Mutations in an antibody Fv against V-type ATP synthase subunit D

The target was subunit D (atpD) of the V-type ATP synthase from Coprothermobacter proteolyticus. The site lay along its helices, where charged side chains surrounded a hydrophobic patch.

Target sequence: MASTVSPNRMTLLALKRRYTISKRGLKLLKDKLEAMVKAFRDLYTEFDRERRYIEELMEAFVELLNQYESETSPAVRDRIRSMQLFQVEYELSTRMVFNIKVPFLDVSLKRMDIPDLYLQTGPAFYKALSVYEELLPHLLKLASLRNALHMMSVEIEKTRRRSNALEYNVVPELERTIKWVQQYLDEMERSQTVRIMKVKSMLEKERGNA

Starting Fv: VH: QVELVQSGAEVKKPGESLKISCKGSGYRFTSYWIGWVRQAPGKGLEWMGFIYPGDSNTRYSPSFQGQVTISADKSISTAYLQWSSLKASDTAMYYCARETYTIYKDASATWYFDLWGQGTLVTVSS VL: DIALTQPASVSGSPGQSITISCTGTSRDVGGYNYVNWYQQHPGKAPKLMIYEVSNRPSGVSNRFSGSKSGNTASLTISGLQAEDEADYYCQSYDSSLNAYVFGGGTKLTVL

Backbone model:
Amino acid sequence: MASTVSPNRMTLLALKRRYTISKRGLKLLKDKLEAMVKAFRDLYTEFDRERRYIEELMEAFVELLNQYESETSPAVRDRIRSMQLFQVEYELSTRMVFNIKVPFLDVSLKRMDIPDLYLQTGPAFYKALSVYEELLPHLLKLASLRNALHMMSVEIEKTRRRSNALEYNVVPELERTIKWVQQYLDEMERSQTVRIMKVKSMLEKERGNA
Amino acid sequence: QVELVQSGAEVKKPGESLKISCKGSGYRFTSYWIGWVRQAPGKGLEWMGFIYPGDSNTRYSPSFQGQVTISADKSISTAYLQWSSLKASDTAMYYCARETYTIYKDASATWYFDLWGQGTLVTVSS
Amino acid sequence: DIALTQPASVSGSPGQSITISCTGTSRDVGGYNYVNWYQQHPGKAPKLMIYEVSNRPSGVSNRFSGSKSGNTASLTISGLQAEDEADYYCQSYDSSLNAYVFGGGTKLTVL
Repeated sequence: MASTVSPNRMTLLALKRRYTISKRGLKLLKDKLEAMVKAFRDLYTEFDRERRYIEELMEAFVELLNQYESETSPAVRDRIRSMQLFQVEYELSTRMVFNIKVPFLDVSLKRMDIPDLYLQTGPAFYKALSVYEELLPHLLKLASLRNALHMMSVEIEKTRRRSNALEYNVVPELERTIKWVQQYLDEMERSQTVRIMKVKSMLEKERGNA
Repeated sequence: QVELVQSGAEVKKPGESLKISCKGSGYRFTSYWIGWVRQAPGKGLEWMGFIYPGDSNTRYSPSFQGQVTISADKSISTAYLQWSSLKASDTAMYYCARETYTIYKDASATWYFDLWGQGTLVTVSS
Repeated sequence: DIALTQPASVSGSPGQSITISCTGTSRDVGGYNYVNWYQQHPGKAPKLMIYEVSNRPSGVSNRFSGSKSGNTASLTISGLQAEDEADYYCQSYDSSLNAYVFGGGTKLTVL
């Protein structure tokens, strides 16, 4: 920056204008970063809460599947494996998370009518169906939250890099360059003043000699 | 320099009110949560709650919910911890601490108290 | 109600390595990589030594290291020095309480 700058009044004014714009930009980037980080924390907390709940549901589901296998003959299990137990309904939507459009998949399950299947299975099967019915929508929500966090982390990184560049590189360089140009111009003004005073002193001597 | 400077030691009687302060300087005060941590004499650290001065969002530990009030005045970069009626059991050292963060590109993140005030000793005796 | 369990005291001779444990549950230490360690000298404010299980902030000696296995986190101090004599606290987050939790503290004595 300083090595390409001509020290004159027009350059000084341009540098001061650029400094003002850069300082305003830095404030706006810090405001944006602050809001994004807060939103990220809120979303991160939601993600962790969902993950923990899903872990609890998965533990319950696995235990119920083990009970189902012990209660149900291999032939009945094979028959169930070929059945459609649920109708899956879904809708793709978007949420705005700090000006970022994040896709979300909203899913619901409807249990199909199953004739007399309970006569061939034990209670663990139906409990497992109930847990699965809750589990799948939460898993898809977790995937959506994870994607949102990733998209936000990328944008936070970009904003942080721009903020750091202004704060620790661009603004200090402008300050240094402005100071250098100002000192140069101040020295030129002092030299001009000395020349004017010398000419004035010479003119006063001529008048006194006259 | 980045620092948190707390108000001075207090000696109070049970039933009196008290408001202690924590002033942040050298950084953007509104961008970080400020937490309050209690340490009873000879005992360990207890998290009381924290506040985000940028929007005054406040969260309390279940152990301290309703026992204290946490507030902030962002115009003077100051957080507060306040009791409406002190008890002898409130005798302790109280610290404020700034919570900062690291957020990684892979969306993992962590939060930790990187800057602590010097502490405010509150003594409540009958 | 849920506190992280630390030994009350640990001692070592200069130059030795010592380890301080911090045991929680799957709801805090076991469930998250949110384990921080703080050092507190008598009459002084705590100082962050380790964050996110094993990361050292700037200005903290590489003699301090952290790790986690299951529900137990560990702080290890190698090359023990007299100035390491202090109280050490672990900290985690308990998702069921939606709250930060500290360990009870460990007094390190340098013999």

Binder residues are marked VH or VL and numbered sequentially along each chain; unmarked residues belong to the target. At the start, CDR-H3 covered the patch at Val37, Phe40, Tyr44 and Leu149. CDR-H1 and CDR-H2 met Asp31, Glu34, Lys38 and Arg41, while CDR-L1 reached Asp48, Arg51 and Arg52. None of these binders was made or tested, and all structures and binding effects were computed.

1. Under VH Lys105 to Pro, predicted affinity held steady, and the start remained the running best. In CDR-H3, the lysine had rested against Glu157 and hydrogen-bonded through its backbone to Ser153. Proline gave up the Glu157 contact, kept the backbone bond and added another to His150, which may have made an even trade.

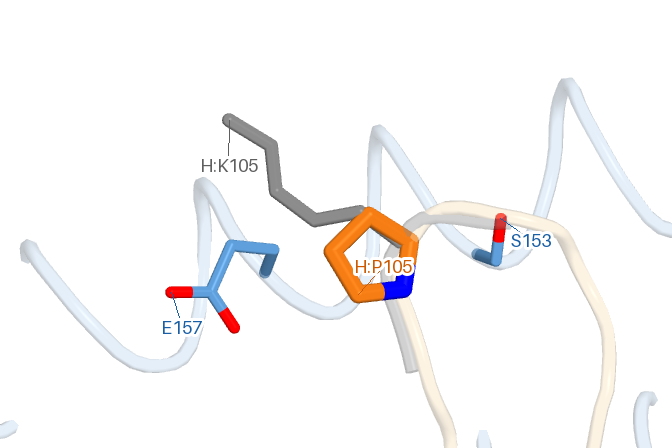
VH Lys105 to Pro beside Ser153 and Glu157, with the old side chain gray, the new one orange and target residues blue. The close-ups each come from a single predicted structure, whose polar contacts are dashed; the description keeps to bonds found in a majority of the models.

2. With VH Phe50 to Ile, VH Lys105 to Pro and VH Ser108 to Glu applied, predicted binding was reduced, and none was kept. In CDR-H2, the smaller isoleucine only grazed Arg41, against which the phenyl ring had packed. The proline lacked the backbone bond to Ser153, although VH Ala107 gained one, and the glutamate hardly reached Arg146. Looser contact with Arg41 may have contributed, but no mutation could be blamed individually.

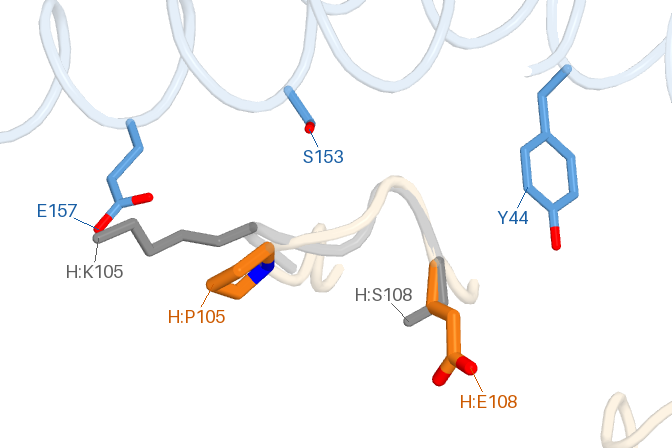
VH Lys105 to Pro and VH Ser108 to Glu, with Tyr44, Ser153 and Glu157.

3. Entry note: the variant with VH Phe50 to Tyr and VH Ser108 to Glu was predicted to bind more tightly than the running best, and replaced it. Tyrosine kept an aromatic ring against Arg41. In CDR-H3, the serine had only brushed Tyr44, whereas the glutamate formed a salt bridge with Arg146. That pairing plausibly helped, though it had not formed in trial 2 and the tyrosine's share was unknown.

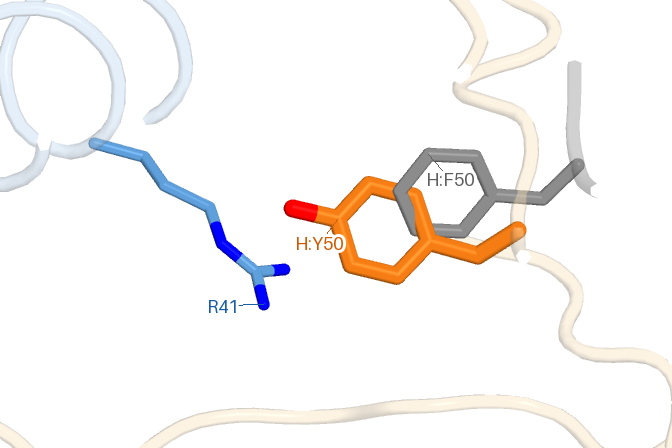
VH Phe50 to Tyr beside Arg41.

4. Changing VH Ile103 to Thr sent predicted binding sharply down, and the isoleucine stayed. It had nestled against Val37, Phe40 and Ser153 from within CDR-H3, while the threonine variant could not be placed reliably on the target. A shorter, more polar side chain probably covered this hydrophobic patch poorly.

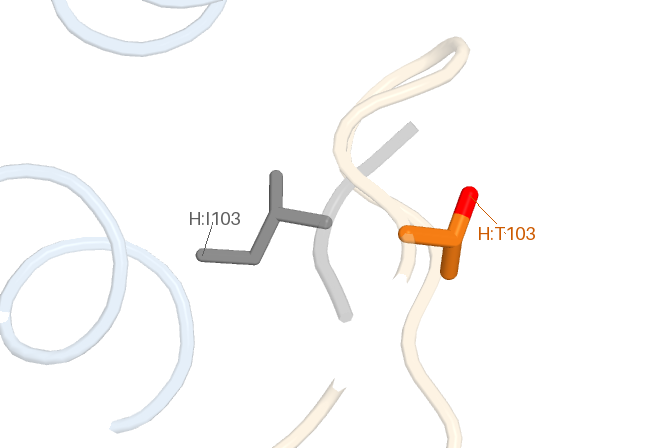
VH Ile103 to Thr, with the old binder laid onto the new pose and no target residue close enough to draw.

5. The predicted effect of VH Leu115 to Tyr on binding was neutral, so the running best stood. Neither side chain, at the base of CDR-H3, made lasting contact with the target. Shifts elsewhere may have cancelled out: VH Tyr101 gained a hydrogen bond to Arg160 and VH Glu108 one to Tyr44, while VH Ile103 left Val37 and VL Tyr32 lost its bond to Asp48.

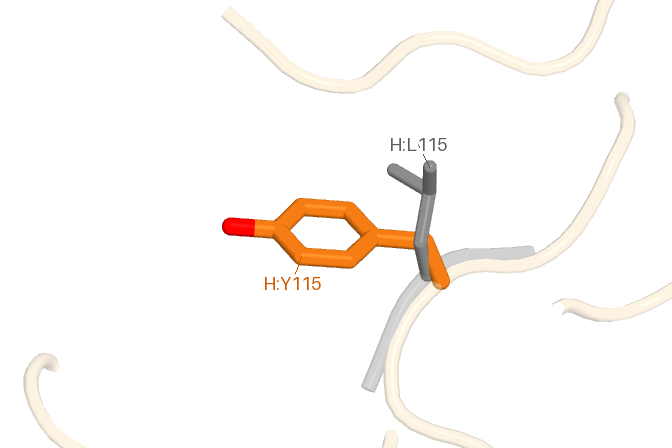
VH Leu115 to Tyr, with no target residue close enough to draw.

6. Under VH Lys105 to Pro and VL Gln91 to Ser, predicted affinity fell steeply, and the pair was not kept. The lysine had made backbone bonds to His150 and Ser153, while the CDR-L3 glutamine had no stable target contact. The variant's pose was too uncertain to explain the loss. Proline alone had been tolerated in trial 1, which pointed to the serine or to this particular combination of residues.

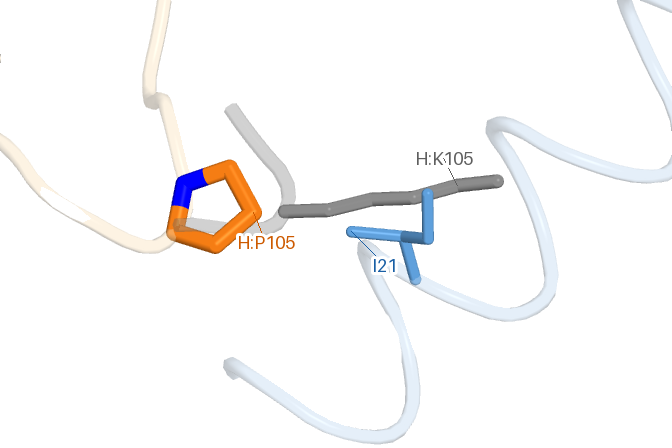
VH Lys105 to Pro with Ile21, the old binder laid onto the new pose.

7. With VL Asn33 to Lys applied, predicted binding was enhanced, giving a new running best. The CDR-L1 asparagine had made no persistent contact, but the longer, positive lysine formed a salt bridge with Asp48, despite lying near the like charge of Arg51. VH Glu108 now paired with Arg51 and hydrogen-bonded to Tyr44, while CDR-H3 lost backbone bonds to Ser153. The benefit may have come from both the lysine's own bridge and this rearrangement.

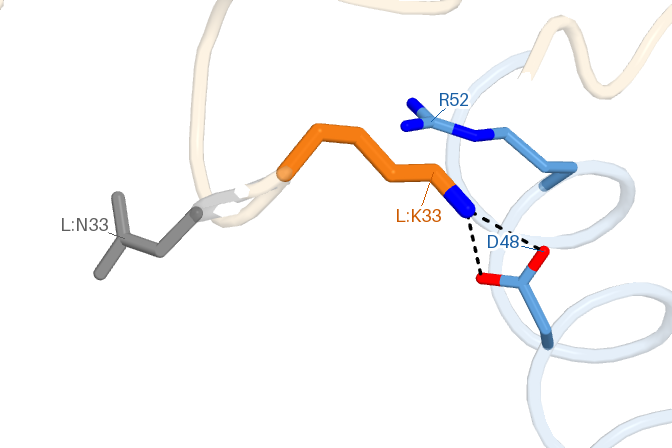
VL Asn33 to Lys with Asp48 and Arg52, the old binder laid onto the new pose.

8. Entry note: the variant with VH Arg28 to Leu, VH Tyr50 to Glu, VH Tyr101 to Trp, VL Arg27 to Asp and VL Tyr93 to Asn was predicted to bind far less tightly than the running best, and was dropped. VH Arg28 had formed salt bridges with Asp31 and Glu34, VH Tyr50 had lain against Arg41, and VH Tyr101 had met Val37 and Arg160. The VL residues had only skimmed the target. No dependable pose emerged; leucine's inability to form those bridges was one possible cause among several.

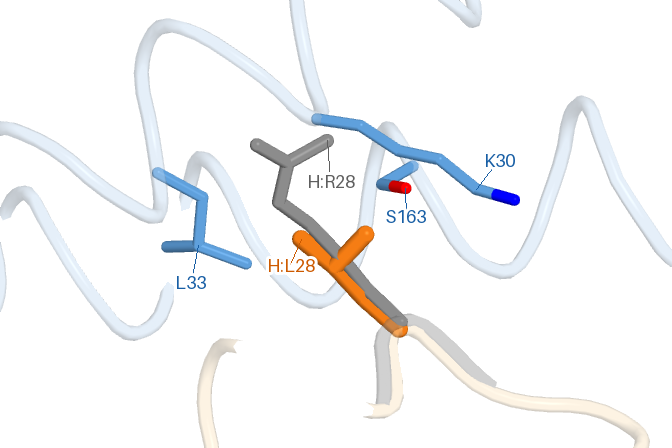
VH Arg28 to Leu with Lys30, Leu33 and Ser163, the old binder laid onto the new pose.

9. When VH Tyr52 to Gln, VH Ile103 to Leu, VH Ala107 to Asp, VH Glu108 to Tyr and VL Tyr32 to Gln were made, predicted binding went far down, and the set was discarded. The old residues had spanned the site, touching Lys38, Phe40, Leu149, Tyr44 and Glu55 among others. The Fv now sat differently, with VH Gln52 against Asn164 and Tyr168 and VH Asp107 paired with Arg162. Putting a charge where alanine had met Leu149 may have disfavored the original pose, as may losing the tyrosine contacts.

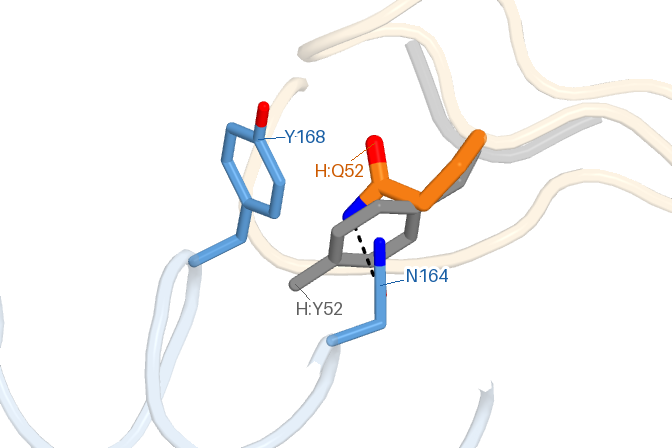
VH Tyr52 to Gln with Asn164 and Tyr168, the old binder laid onto the new pose.

10. The predicted effect of VH Tyr50 to Phe, VH Lys105 to Pro, VH Thr110 to Tyr, VH Leu115 to Tyr and VL Gln91 to Ser on binding was positive, and all entered the running best. Phenylalanine touched Arg41 more lightly than tyrosine had, and the last three positions had no lasting target contact before or after. Proline kept the backbone bond to His150 and added one to Ser153. VH Tyr104 and VH Ala107 also gained backbone bonds to Ser153, and VH Ile103 returned to Val37. The mutations may together have settled CDR-H3 against the helices. The pair from trial 6 was among them, so its effect appeared to depend on the surrounding sequence.

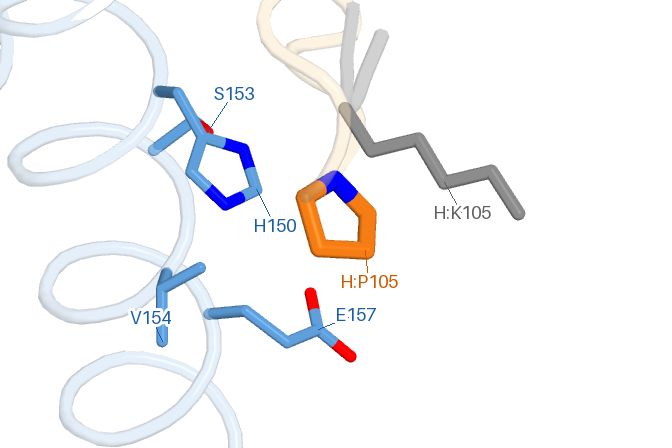
VH Lys105 to Pro with His150, Ser153, Val154 and Glu157.

11. Under VH Phe50 to Tyr, VH Tyr110 to Thr and VL Lys33 to Asn, predicted affinity dropped greatly, and the running best stood. The lysine, by now paired with Glu55, had made the only substantial target contact among them. The variant had no trustworthy pose and differed from that of trial 6 only by VH Tyr115. This suggested that VH Pro105 with VL Ser91 needed support from at least one of the replaced residues.

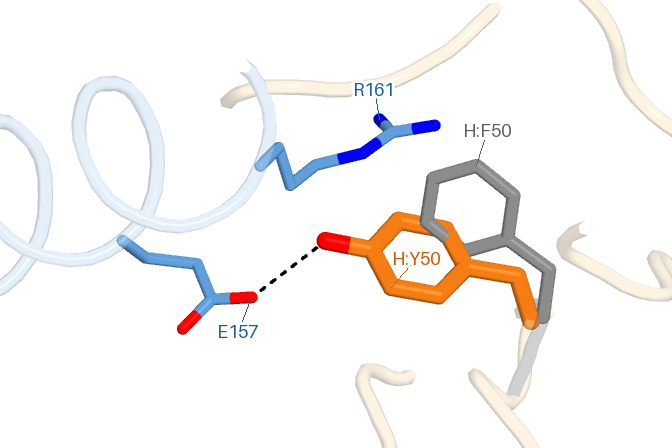
VH Phe50 to Tyr with Glu157 and Arg161, the old binder laid onto the new pose.

12. With VH Trp33 to Lys and VH Pro105 to Thr applied, predicted binding was severely reduced, and neither was kept. The CDR-H1 tryptophan had leaned on Arg41, and the proline's backbone had bonded to His150 and Ser153. Lysine could have repelled Arg41, and threonine could have loosened CDR-H3, but the modelled complex was too uncertain to confirm either.

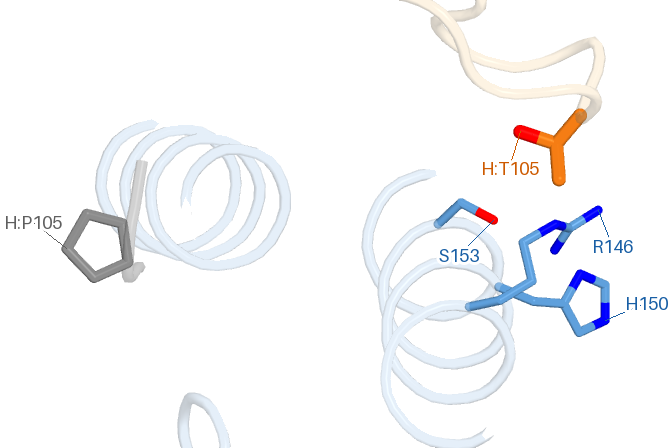
VH Pro105 to Thr with Arg146, His150 and Ser153, the old binder laid onto the new pose.

13. Entry note: the VL Lys33 to Asn variant was predicted to bind about as tightly as the running best, which kept its lysine. The salt bridge to Glu55 gave way to a hydrogen bond with Arg52, and VL Tyr32 and VL Ser96 also closed against that arginine, apparently compensating. Losing the lysine therefore did not by itself explain trial 11.

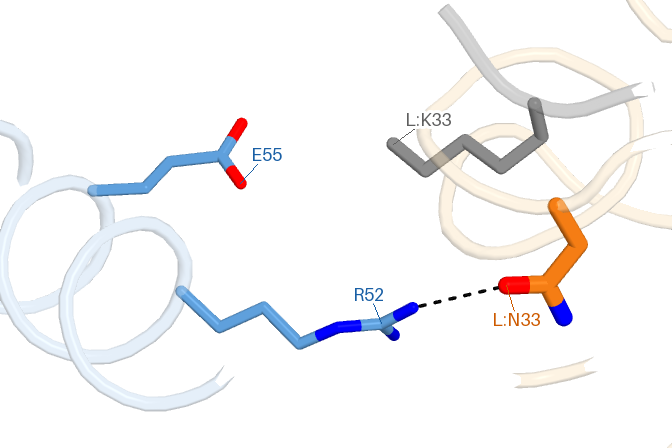
VL Lys33 to Asn with Arg52 and Glu55.

14. When VH Phe50 to Ile and VL Lys33 to Asn were made together, predicted binding stayed put, as did the running best. Asparagine again traded the Glu55 bridge for a bond to Arg52, and isoleucine lost the ring's faint contact with Arg41. Set beside trial 13, this implied that VH position 50 needed no aromatic ring in this background.

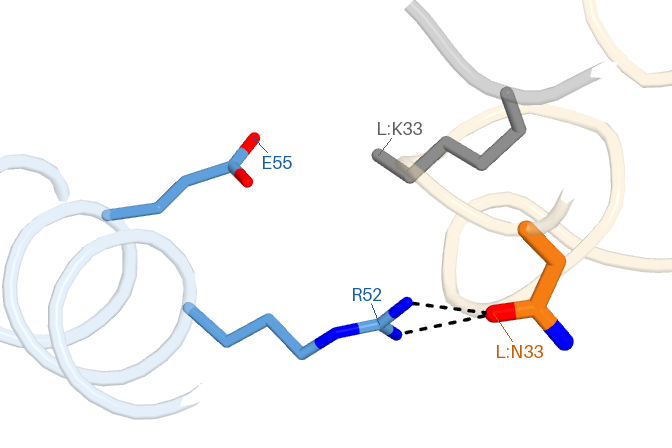
VL Lys33 to Asn in the double mutant, with Arg52 and Glu55.

The overall best was the design from trial 10, predicted to bind far better than the start and modelled with a confident interface. It carried VH Lys105 to Pro, VH Ser108 to Glu, VH Thr110 to Tyr, VH Leu115 to Tyr, VL Asn33 to Lys and VL Gln91 to Ser.

Final Fv: VH: QVELVQSGAEVKKPGESLKISCKGSGYRFTSYWIGWVRQAPGKGLEWMGFIYPGDSNTRYSPSFQGQVTISADKSISTAYLQWSSLKASDTAMYYCARETYTIYPDAEAYWYFDYWGQGTLVTVSS VL: DIALTQPASVSGSPGQSITISCTGTSRDVGGYKYVNWYQQHPGKAPKLMIYEVSNRPSGVSNRFSGSKSGNTASLTISGLQAEDEADYYCSSYDSSLNAYVFGGGTKLTVL

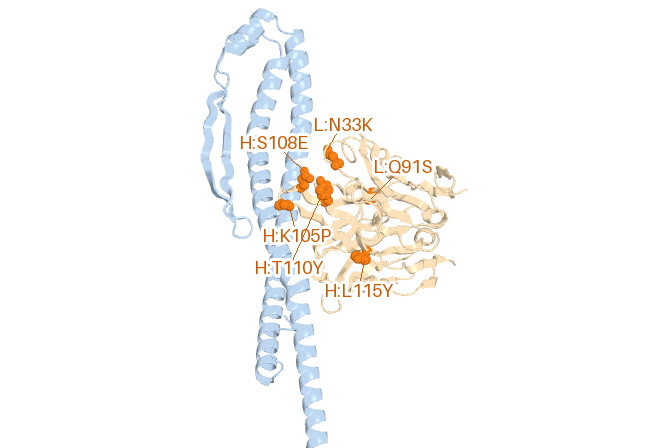
The final complex, with the target pale blue, the binder pale orange and side chains that differ from the start as orange spheres.

The predictions favored a CDR-H3 that laid nonpolar surface across the central patch: VH Tyr101 and VH Ile103 over Val37 and Phe40, small VH Ala107 at Leu149, and VH Ala109 and VH Trp111 at Tyr44. Of these, only VH Ile103 was probed alone. The backbone from VH Tyr104 to VH Ala107 added hydrogen bonds to Arg146, His150 and Ser153.

Around the patch, the favored design matched charges, with VH Arg28 at Asp31 and Glu34, VH Asp55 at Lys38, VH Glu99 at Arg41 and VL Asp94 at Arg52. VH Trp33 and VH Tyr52 set rings against Arg41 and Lys38 respectively, while VL Tyr32, VL Ser95 and VL Ser96 supplied hydrogen bonds around Asp48. In this design, VL position 33 accepted lysine or asparagine, and VH position 50 phenylalanine or isoleucine.

The predictions disfavored polar threonine at VH position 103. Less conclusively, since other mutations came with them, they argued against removing VH Arg28, placing lysine at VH position 33 or putting an acid at VH position 107. They also favored keeping the trial 10 mutations together as a starting point, since residues with little target contact may have shaped the loops that carried the interface.